A leucine on one helix of the target, a nucleoside deaminase from Bacillota, sat at the centre of this site, with side chains from several parts of a nanobody gathered around it.

Target sequence: MDQDTKYMDLAYQEALKCLDKDEVPVGAIIVKDNQVIAWGHNLRETTNLATAHAEIIAINMACDKLNSWYLDECTLYVTLEPCVMCSGAIINSRIKRVVFGHLKIDG

Starting nanobody: QVQLVESGGGLVQAGDSLRLSCAASGRTDSIDIMGWFRQAPGKERERVASIFLDIGPTDYADSVKGRFTISRDNAKRTLYLQMNTLKPEDTAVYYCAAMVDYRTLYWGQGTQVTVSS

Backbone model:
Amino acid sequence: MDQDTKYMDLAYQEALKCLDKDEVPVGAIIVKDNQVIAWGHNLRETTNLATAHAEIIAINMACDKLNSWYLDECTLYVTLEPCVMCSGAIINSRIKRVVFGHLKIDG
Amino acid sequence: QVQLVESGGGLVQAGDSLRLSCAASGRTDSIDIMGWFRQAPGKERERVASIFLDIGPTDYADSVKGRFTISRDNAKRTLYLQMNTLKPEDTAVYYCAAMVDYRTLYWGQGTQVTVSS
Repeated sequence: MDQDTKYMDLAYQEALKCLDKDEVPVGAIIVKDNQVIAWGHNLRETTNLATAHAEIIAINMACDKLNSWYLDECTLYVTLEPCVMCSGAIINSRIKRVVFGHLKIDG
Repeated sequence: QVQLVESGGGLVQAGDSLRLSCAASGRTDSIDIMGWFRQAPGKERERVASIFLDIGPTDYADSVKGRFTISRDNAKRTLYLQMNTLKPEDTAVYYCAAMVDYRTLYWGQGTQVTVSS
């Protein structure tokens, strides 16, 4: 029984949705109480929004679903180590735990 | 440079199965993701299935989920699409795609799949 592997697979499945969009394939899932409550994949090129990273999209969706900025009982699963911007959003939202994968991206 | 060659298309009856193959050549060690797309006459190209080659996770369009299976033979750099319970709505040109360095998509020439009633 490995819940982290289950949820990381879902984050990778979300990343695959970037394939036809000229996006770097990053996906993210947010889990609370063993339920997926939010998800996101890179939409920066699609939306022309510099902040439209998988993590930010998922965090905003979780906040909307919970009607709260406070995600302290949530775990974020993301396919790539979060950048400085996303790390700041993770801290500000009080996410309890982050699990990230390893994509082979140079630079 | 990556070259992709599809095969296995044809004319079949509704309910039949068909297996598509995509042979990759060139600098195949840099391919990260592969996928199958399709384009029916008068419609935009849509993603059918995709896979992280080394990591393994897959994703499918809702319209094919449960009927189609993407797989690969990493030793030969061959991608497969097993298409079961085919419907007339699956009629399209099917394209193989490969993403290199998580950025550049390469495309095959396509193979026609026609499903008659």

That leucine, target L19, touched the binder's I33, F37, R47, M99 and L105. The binder's CDR2 lay along Y12 and L16 of the same helix, while CDR3 reached the target's loops around P25 and L103. Numbering is sequential along each chain, not by an antibody scheme.

Structures and outcomes alike came from computer prediction, with nothing measured in a laboratory. Each round was compared with the parent sequence, the best design up to that point.

## Round 1: D101N

D101N removed a negative charge from a CDR3 position with no steady target contact. Predicted affinity was essentially unchanged, and the starting sequence remained the parent. The asparagine found no lasting partner either, which probably left the charge little to influence.

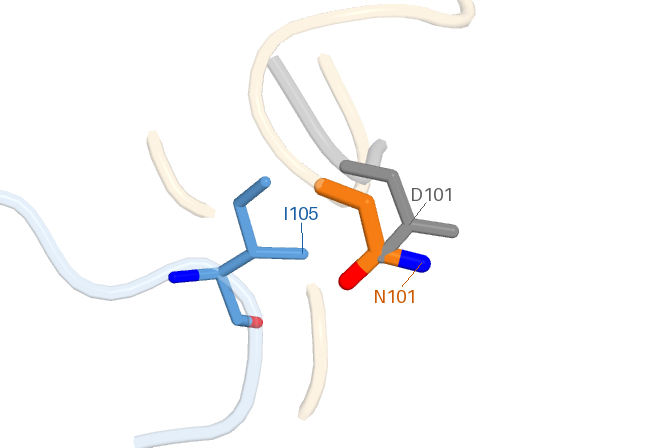
D101N near target I105, with the old side chain in gray, the new one in orange and the target in blue. These views use one predicted model apiece and draw its polar contacts as dashes; the text goes by what most predictions agree on, which may be fewer bonds.

## Round 2: M99R

In CDR3, M99R replaced a methionine that rested on target L19 and P25. The variant scored level with the parent and was not kept. Arginine lost P25 but still touched L19, and it hydrogen-bonded to the target backbone at C18, L19 and K21. The polar gains may have just offset the lost packing.

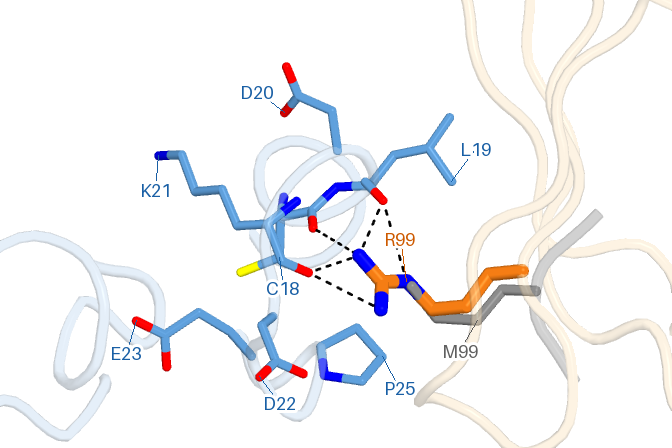
M99R with target C18 through E23 and P25.

## Round 3: I33P and F52N

I33P altered a CDR1 residue touching target L16, L19 and P25, and F52N removed a CDR2 ring lying against Y12, A15 and L16. The pair scored far below the parent and was discarded. No reliable binding arrangement emerged. Proline can distort a backbone and asparagine is a poor partner for a nonpolar patch, so either could have been responsible.

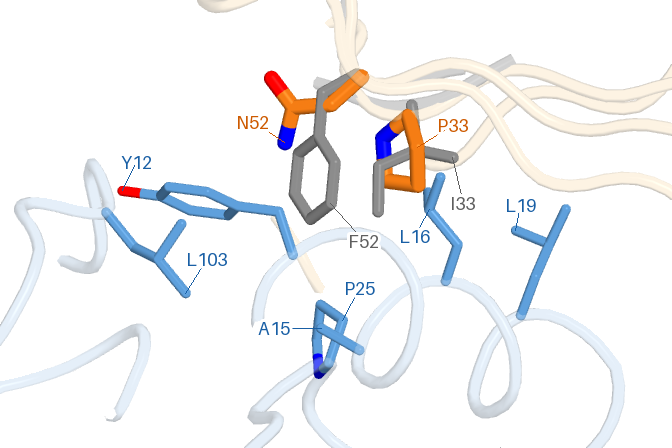
I33P and F52N laid onto the parent's pose, with target Y12, A15, L16, L19, P25 and L103.

## Round 4: P57V and L105K

P57V changed a CDR2 proline that touched target Y12, and L105K changed a CDR3 leucine that touched target L19. Predicted affinity was higher, and the variant became the parent sequence.

Valine reached target D9 and Q13 as well as Y12. Nearby, the backbone of binder T58 gained a hydrogen bond to Q13, and binder D59 also settled against Q13. The lysine kept contact with L19, hydrogen-bonded to the backbone of L19 and K21, and formed a salt bridge with D22. A helix ends in exposed carbonyl groups, which may have suited its positive tip. Neither substitution could be credited alone.

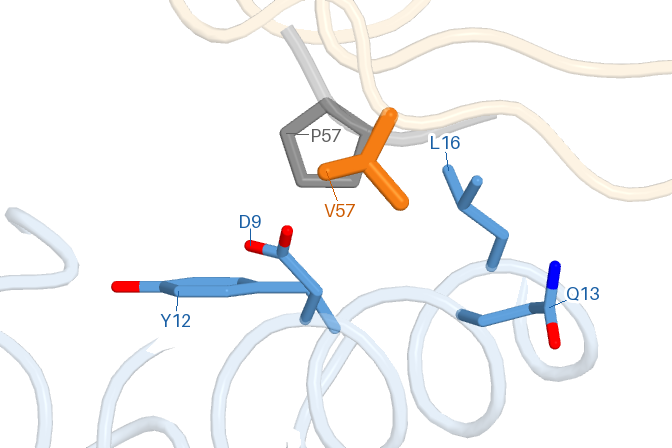
P57V with target D9, Y12, Q13 and L16.

## Round 5: G35I and D59T

G35I added a side chain where CDR1 only grazed target L19. D59T replaced a CDR2 aspartate that touched target Q13, L16 and K17 and formed a salt bridge with K17. Predicted affinity was much lower, so the parent stayed.

Isoleucine met L19, but binder F37 lost it, and threonine gave up K17. The hydrogen bonds from binder T58 to Q13 and from binder K105 to K21 also disappeared. Crowding around L19 and the missing charge pair were both plausible causes.

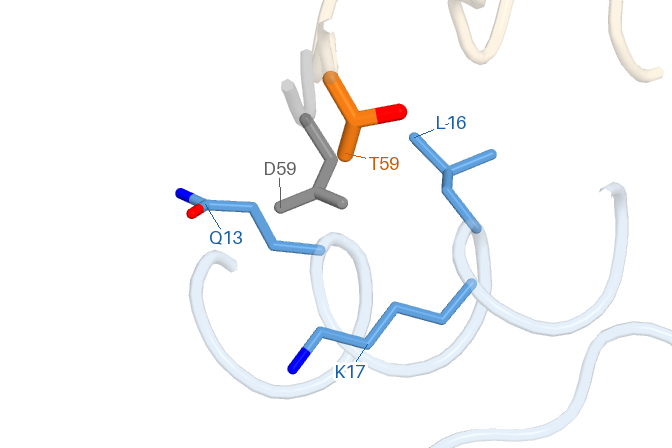
D59T with target Q13, L16 and K17.

## Round 6: S50H and D59L

S50H enlarged a CDR2 serine resting on target L16, while D59L replaced the partner of target K17. This variant scored far below the parent and was dropped. The model could not place it with confidence. Histidine may have needed more room than L16 allowed, and leucine had no charge to offer K17.

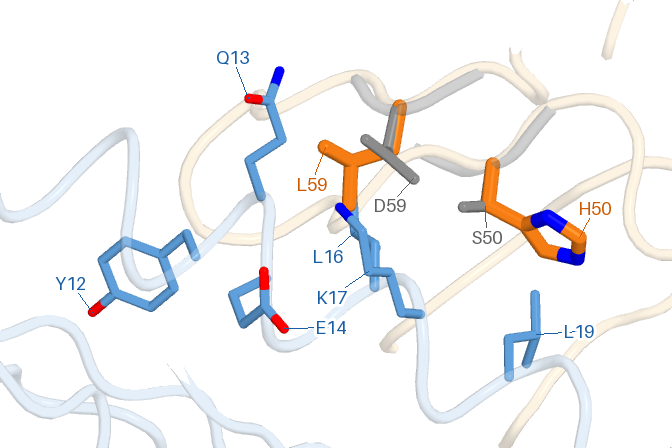
S50H and D59L laid onto the parent's pose, with target Y12, Q13, E14, L16, K17 and L19.

## Round 7: M99W and R103N

Both substitutions fell in CDR3: M99W at the contact with target L19 and P25, and R103N at a faint contact with target D106. The pair scored about the same as the parent, which was retained.

Tryptophan touched only L19, and asparagine had no steady partner. Binder I33 lost L19, and binder K105 lost its hydrogen bonds to the target backbone. The contacts did not explain why these losses cost so little.

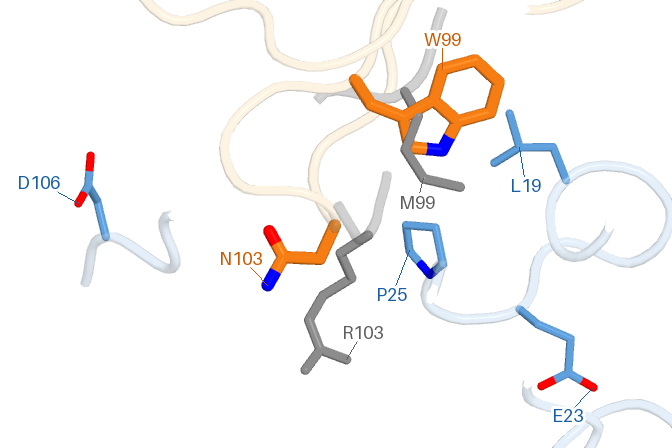
M99W and R103N with target L19, E23, P25 and D106.

## Round 8: F52V

F52V shrank the CDR2 residue that, in this parent, touched target Y12, A15, L16 and L103. Predicted affinity hardly moved, and valine was not adopted. It reached only L16, and again binder I33 lost L19 and binder K105 its hydrogen bonds. Apparently the phenylalanine's wider contacts added little over a small nonpolar side chain.

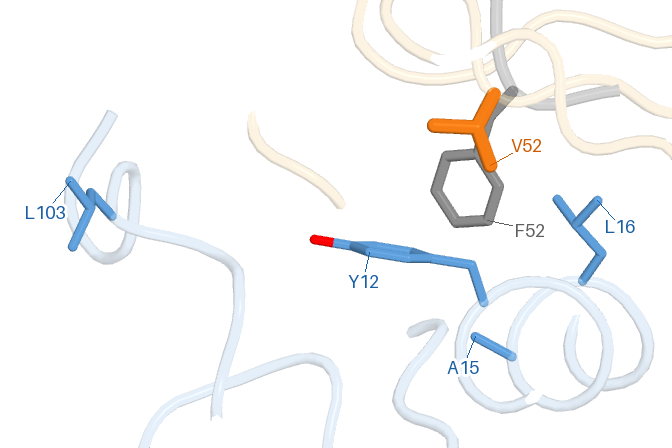
F52V with target Y12, A15, L16 and L103.

## Round 9: Y102F

Y102F removed the hydroxyl from a CDR3 ring lying against target P25, L103, K104 and I105. The result was a tie in predicted affinity, leaving the parent in place. Phenylalanine kept every partner except I105, suggesting that the hydroxyl was dispensable.

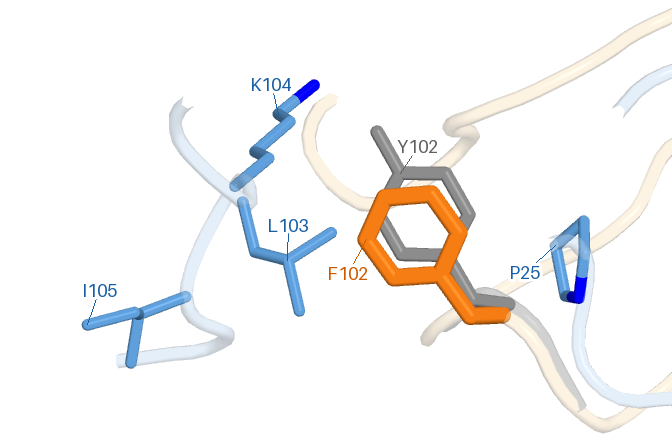
Y102F with target P25, L103, K104 and I105.

## Round 10: S50F and Y102N

S50F put a ring in place of the serine on target L16, and Y102N took away the ring on target P25 and L103 through I105. Together they scored far below the parent and were set aside.

Phenylalanine touched L19 instead of L16. Asparagine kept P25 and L103 and hydrogen-bonded to the backbone of K104. Elsewhere, binder D59 lost its salt bridge to K17, and binder K105 its hydrogen bond to L19. Bulk at position 50 may have shifted the binder on the helix, though the smaller residue at 102 could also have mattered.

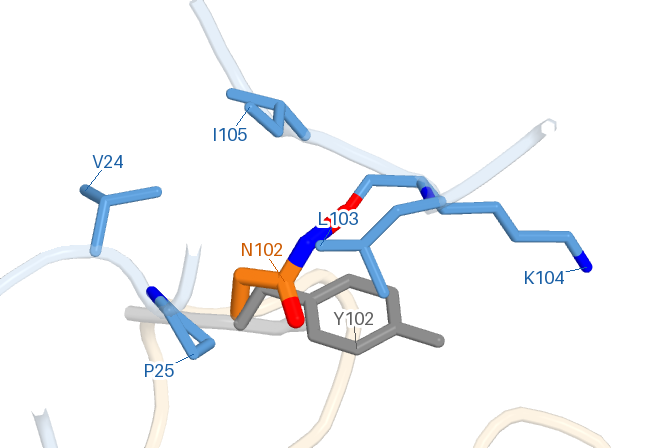
Y102N with target V24, P25, L103, K104 and I105.

## Round 11: S50E and I55L

Within CDR2, S50E changed the serine on target L16, and I55L changed an isoleucine on target Y12. Predicted affinity was lower, and neither was kept. Leucine still touched Y12, while glutamate lay against both L16 and L19. A charge pressed against leucines is costly to strip of water, making S50E the likelier cause, though it was not tested alone.

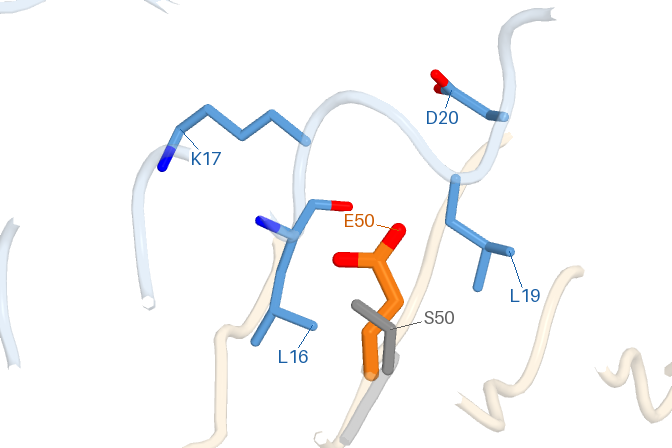
S50E with target L16, K17, L19 and D20.

## Round 12: D59T and Y102S

D59T again replaced the partner of target K17, this time with Y102S at the contact with target P25 and L103 through I105. The variant scored below the parent and was not carried forward. Threonine retained only L16 and serine only P25, and binder T58 lost its hydrogen bond to Q13. Thinner contact on both sides of the interface probably accounted for the decline.

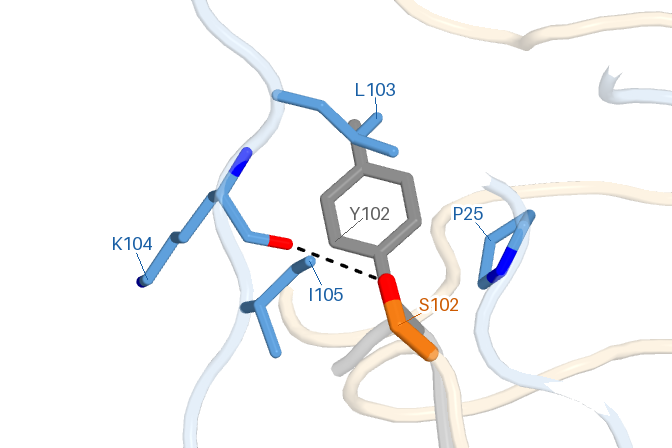
Y102S with target P25, L103, K104 and I105.

## Round 13: I33L

I33L moved the branch point of the CDR1 side chain touching target L16, L19 and P25. Predicted affinity stayed about the same, and isoleucine was retained. Leucine reached the same partners, so this nonpolar patch seemed to accept either shape.

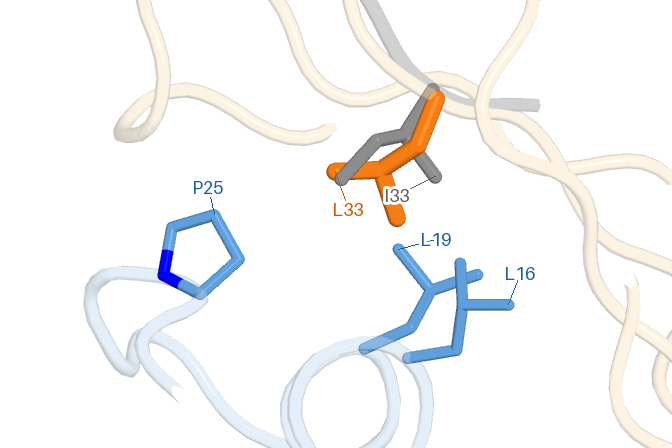
I33L with target L16, L19 and P25.

## Round 14: S50K and K105Y

S50K lengthened the residue on target L16, and K105Y replaced the lysine that engaged target L19, K21 and D22. Predicted affinity was far lower, and the parent stood. No dependable pose was found. The new lysine may have forced bulk and charge against L16, while tyrosine could not supply a positive tip to the helix end.

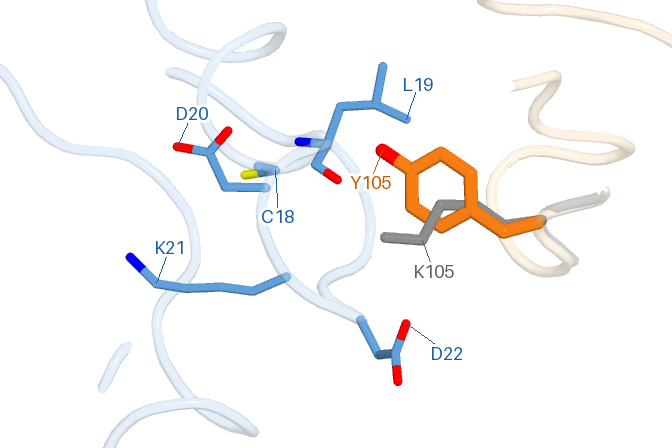
K105Y laid onto the parent's pose, with target C18 through D22.

## Round 15: S50I and F52W

S50I and F52W enlarged neighbouring CDR2 residues, the first touching target L16 and the second Y12, A15, L16 and L103. The combination scored far below the parent and was rejected. Its placement was too uncertain to read contacts from. Every variant that enlarged S50 had now lost ground, which cast suspicion on the isoleucine, although this round could not separate the two.

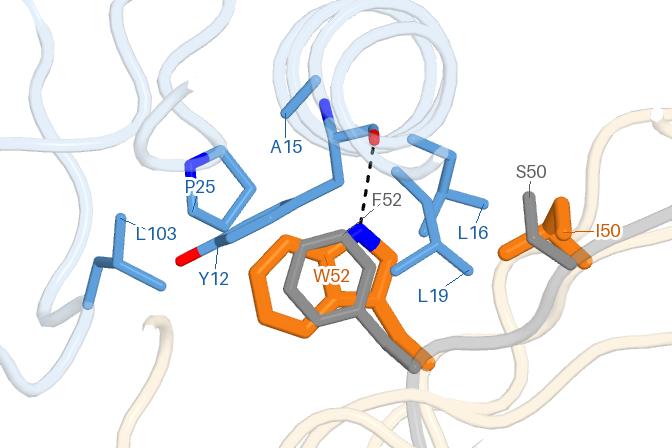
S50I and F52W with target Y12, A15, L16, L19, P25 and L103.

## Round 16: D101N and K105R

D101N neutralized a CDR3 aspartate that, in this parent, sat near the like charge of target D106. K105R replaced the lysine at target L19, K21 and D22. The pair scored above the parent and took its place.

Asparagine made no steady contact. Arginine kept the packing on L19 and the hydrogen bonds to the L19 and K21 backbone, but not the D22 salt bridge. Its broad guanidinium group may have fitted the helix end better, or relief of the repulsion may have helped. D101N alone had been neutral in round 1, but in a different parent, so the credit remained uncertain.

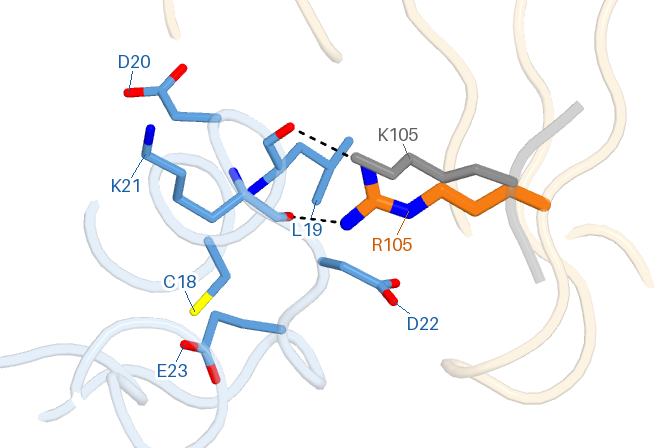
K105R with target C18 through E23.

## Round 17: F52W

F52W was tried alone, replacing a ring that now touched target Y12, A15 and L16. Predicted affinity was higher, and this became the parent sequence.

Tryptophan spanned target Y12, L16, P25 and L103 and hydrogen-bonded to the backbone of Y12. The larger ring probably helped by bridging helix and loops while offering an NH group that phenylalanine and valine lack. This also pointed to S50I, or to the combined bulk, as the trouble in round 15, although the parents differed.

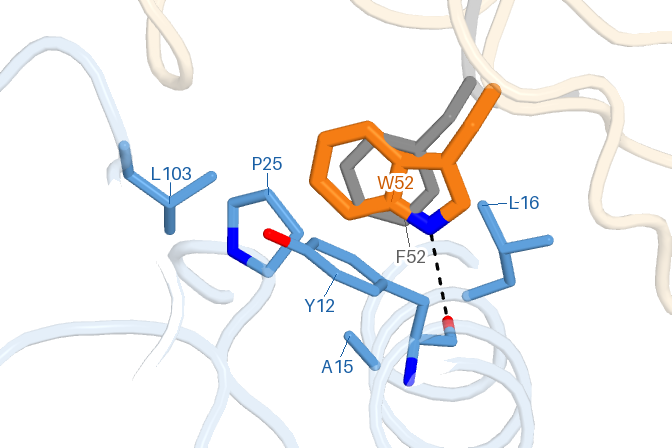
F52W with target Y12, A15, L16, P25 and L103.

## Round 18: D59W and R103N

D59W replaced the aspartate touching target Q13 and L16 and paired with K17. R103N replaced an arginine that by now formed a salt bridge with target D106. The variant scored far below the parent and was abandoned.

Tryptophan touched only L16, and asparagine had no steady contact, so both salt bridges were gone. R103N had been tolerated in round 7, but its contact was then faint, so either loss could have contributed here.

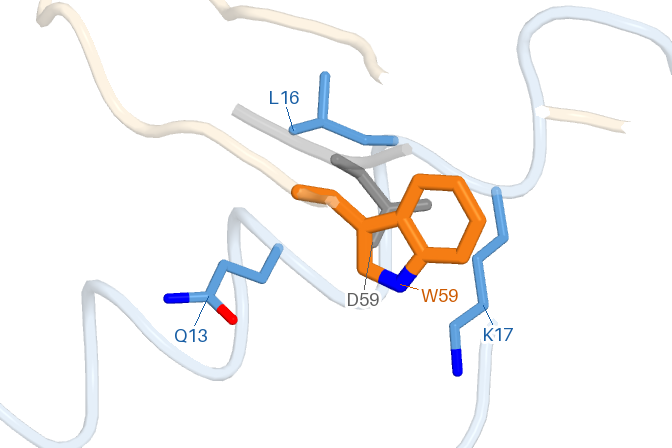
D59W with target Q13, L16 and K17.

## Round 19: V57W and R105L

V57W enlarged the CDR2 residue on target D9, Y12 and Q13, and R105L restored the original leucine beside target L19 and K21. Predicted affinity was much lower, and the parent was kept. The model gave no trustworthy arrangement. Leucine could not hydrogen-bond to the helix end, but the starting design had docked with it, so crowding by tryptophan may well have contributed.

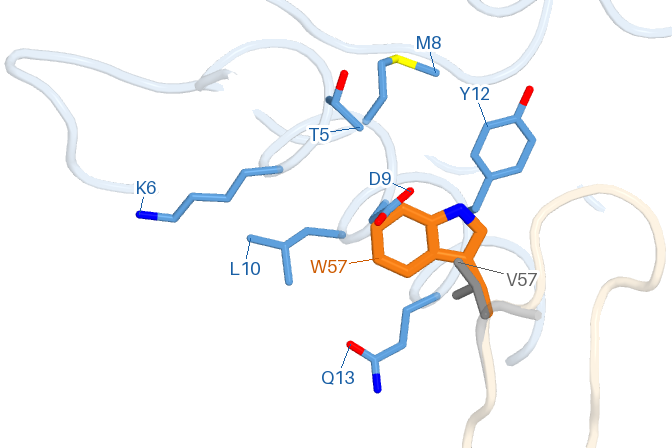
V57W laid onto the parent's pose, with target T5, K6, M8, D9, L10, Y12 and Q13.

## What the target favored

The best design came from round 17 and carried F52W, P57V, D101N and L105R. It scored far above the starting nanobody, with a confidently predicted interface.

Final sequence: QVQLVESGGGLVQAGDSLRLSCAASGRTDSIDIMGWFRQAPGKERERVASIWLDIGVTDYADSVKGRFTISRDNAKRTLYLQMNTLKPEDTAVYYCAAMVNYRTRYWGQGTQVTVSS

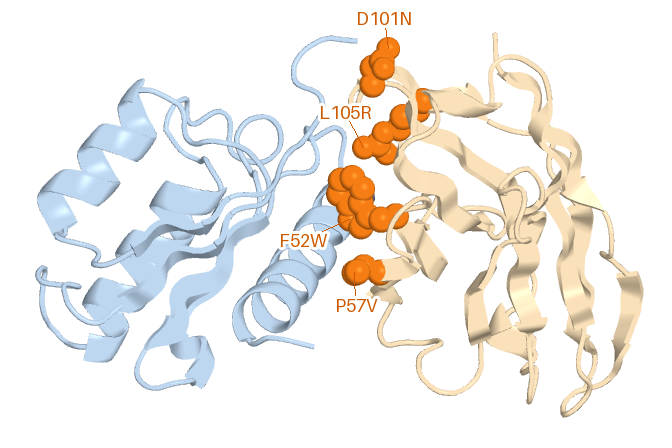
The whole final complex, with the target in pale blue, the binder in pale orange and the side chains that differ from the start as orange spheres.

The predictions favored nonpolar cover over target Y12, L16, L19 and P25. Tryptophan at binder position 52 was the only isolated gain. Isoleucine or leucine served at 33, and tyrosine or phenylalanine at 102, while I55 and V57 lay along the helix. Position 99 tolerated methionine, arginine and, in a paired substitution, tryptophan.

Around that core, the predictions favored polar partners: a long, positive side chain at binder position 105 for the backbone of target L19 and K21, and aspartate at 59 for target K17. In the final model, binder R47 also paired with target D20, and binder R103 with target D106.

The changes to avoid were enlarging S50, replacing D59, and trading the ring at 102 for a small polar residue. Added bulk at 35 or 57, proline at 33, asparagine at 52 and loss of the charge at 105 were also suspect. All these warnings rested on paired substitutions, and those at 50 and 59 recurred most often.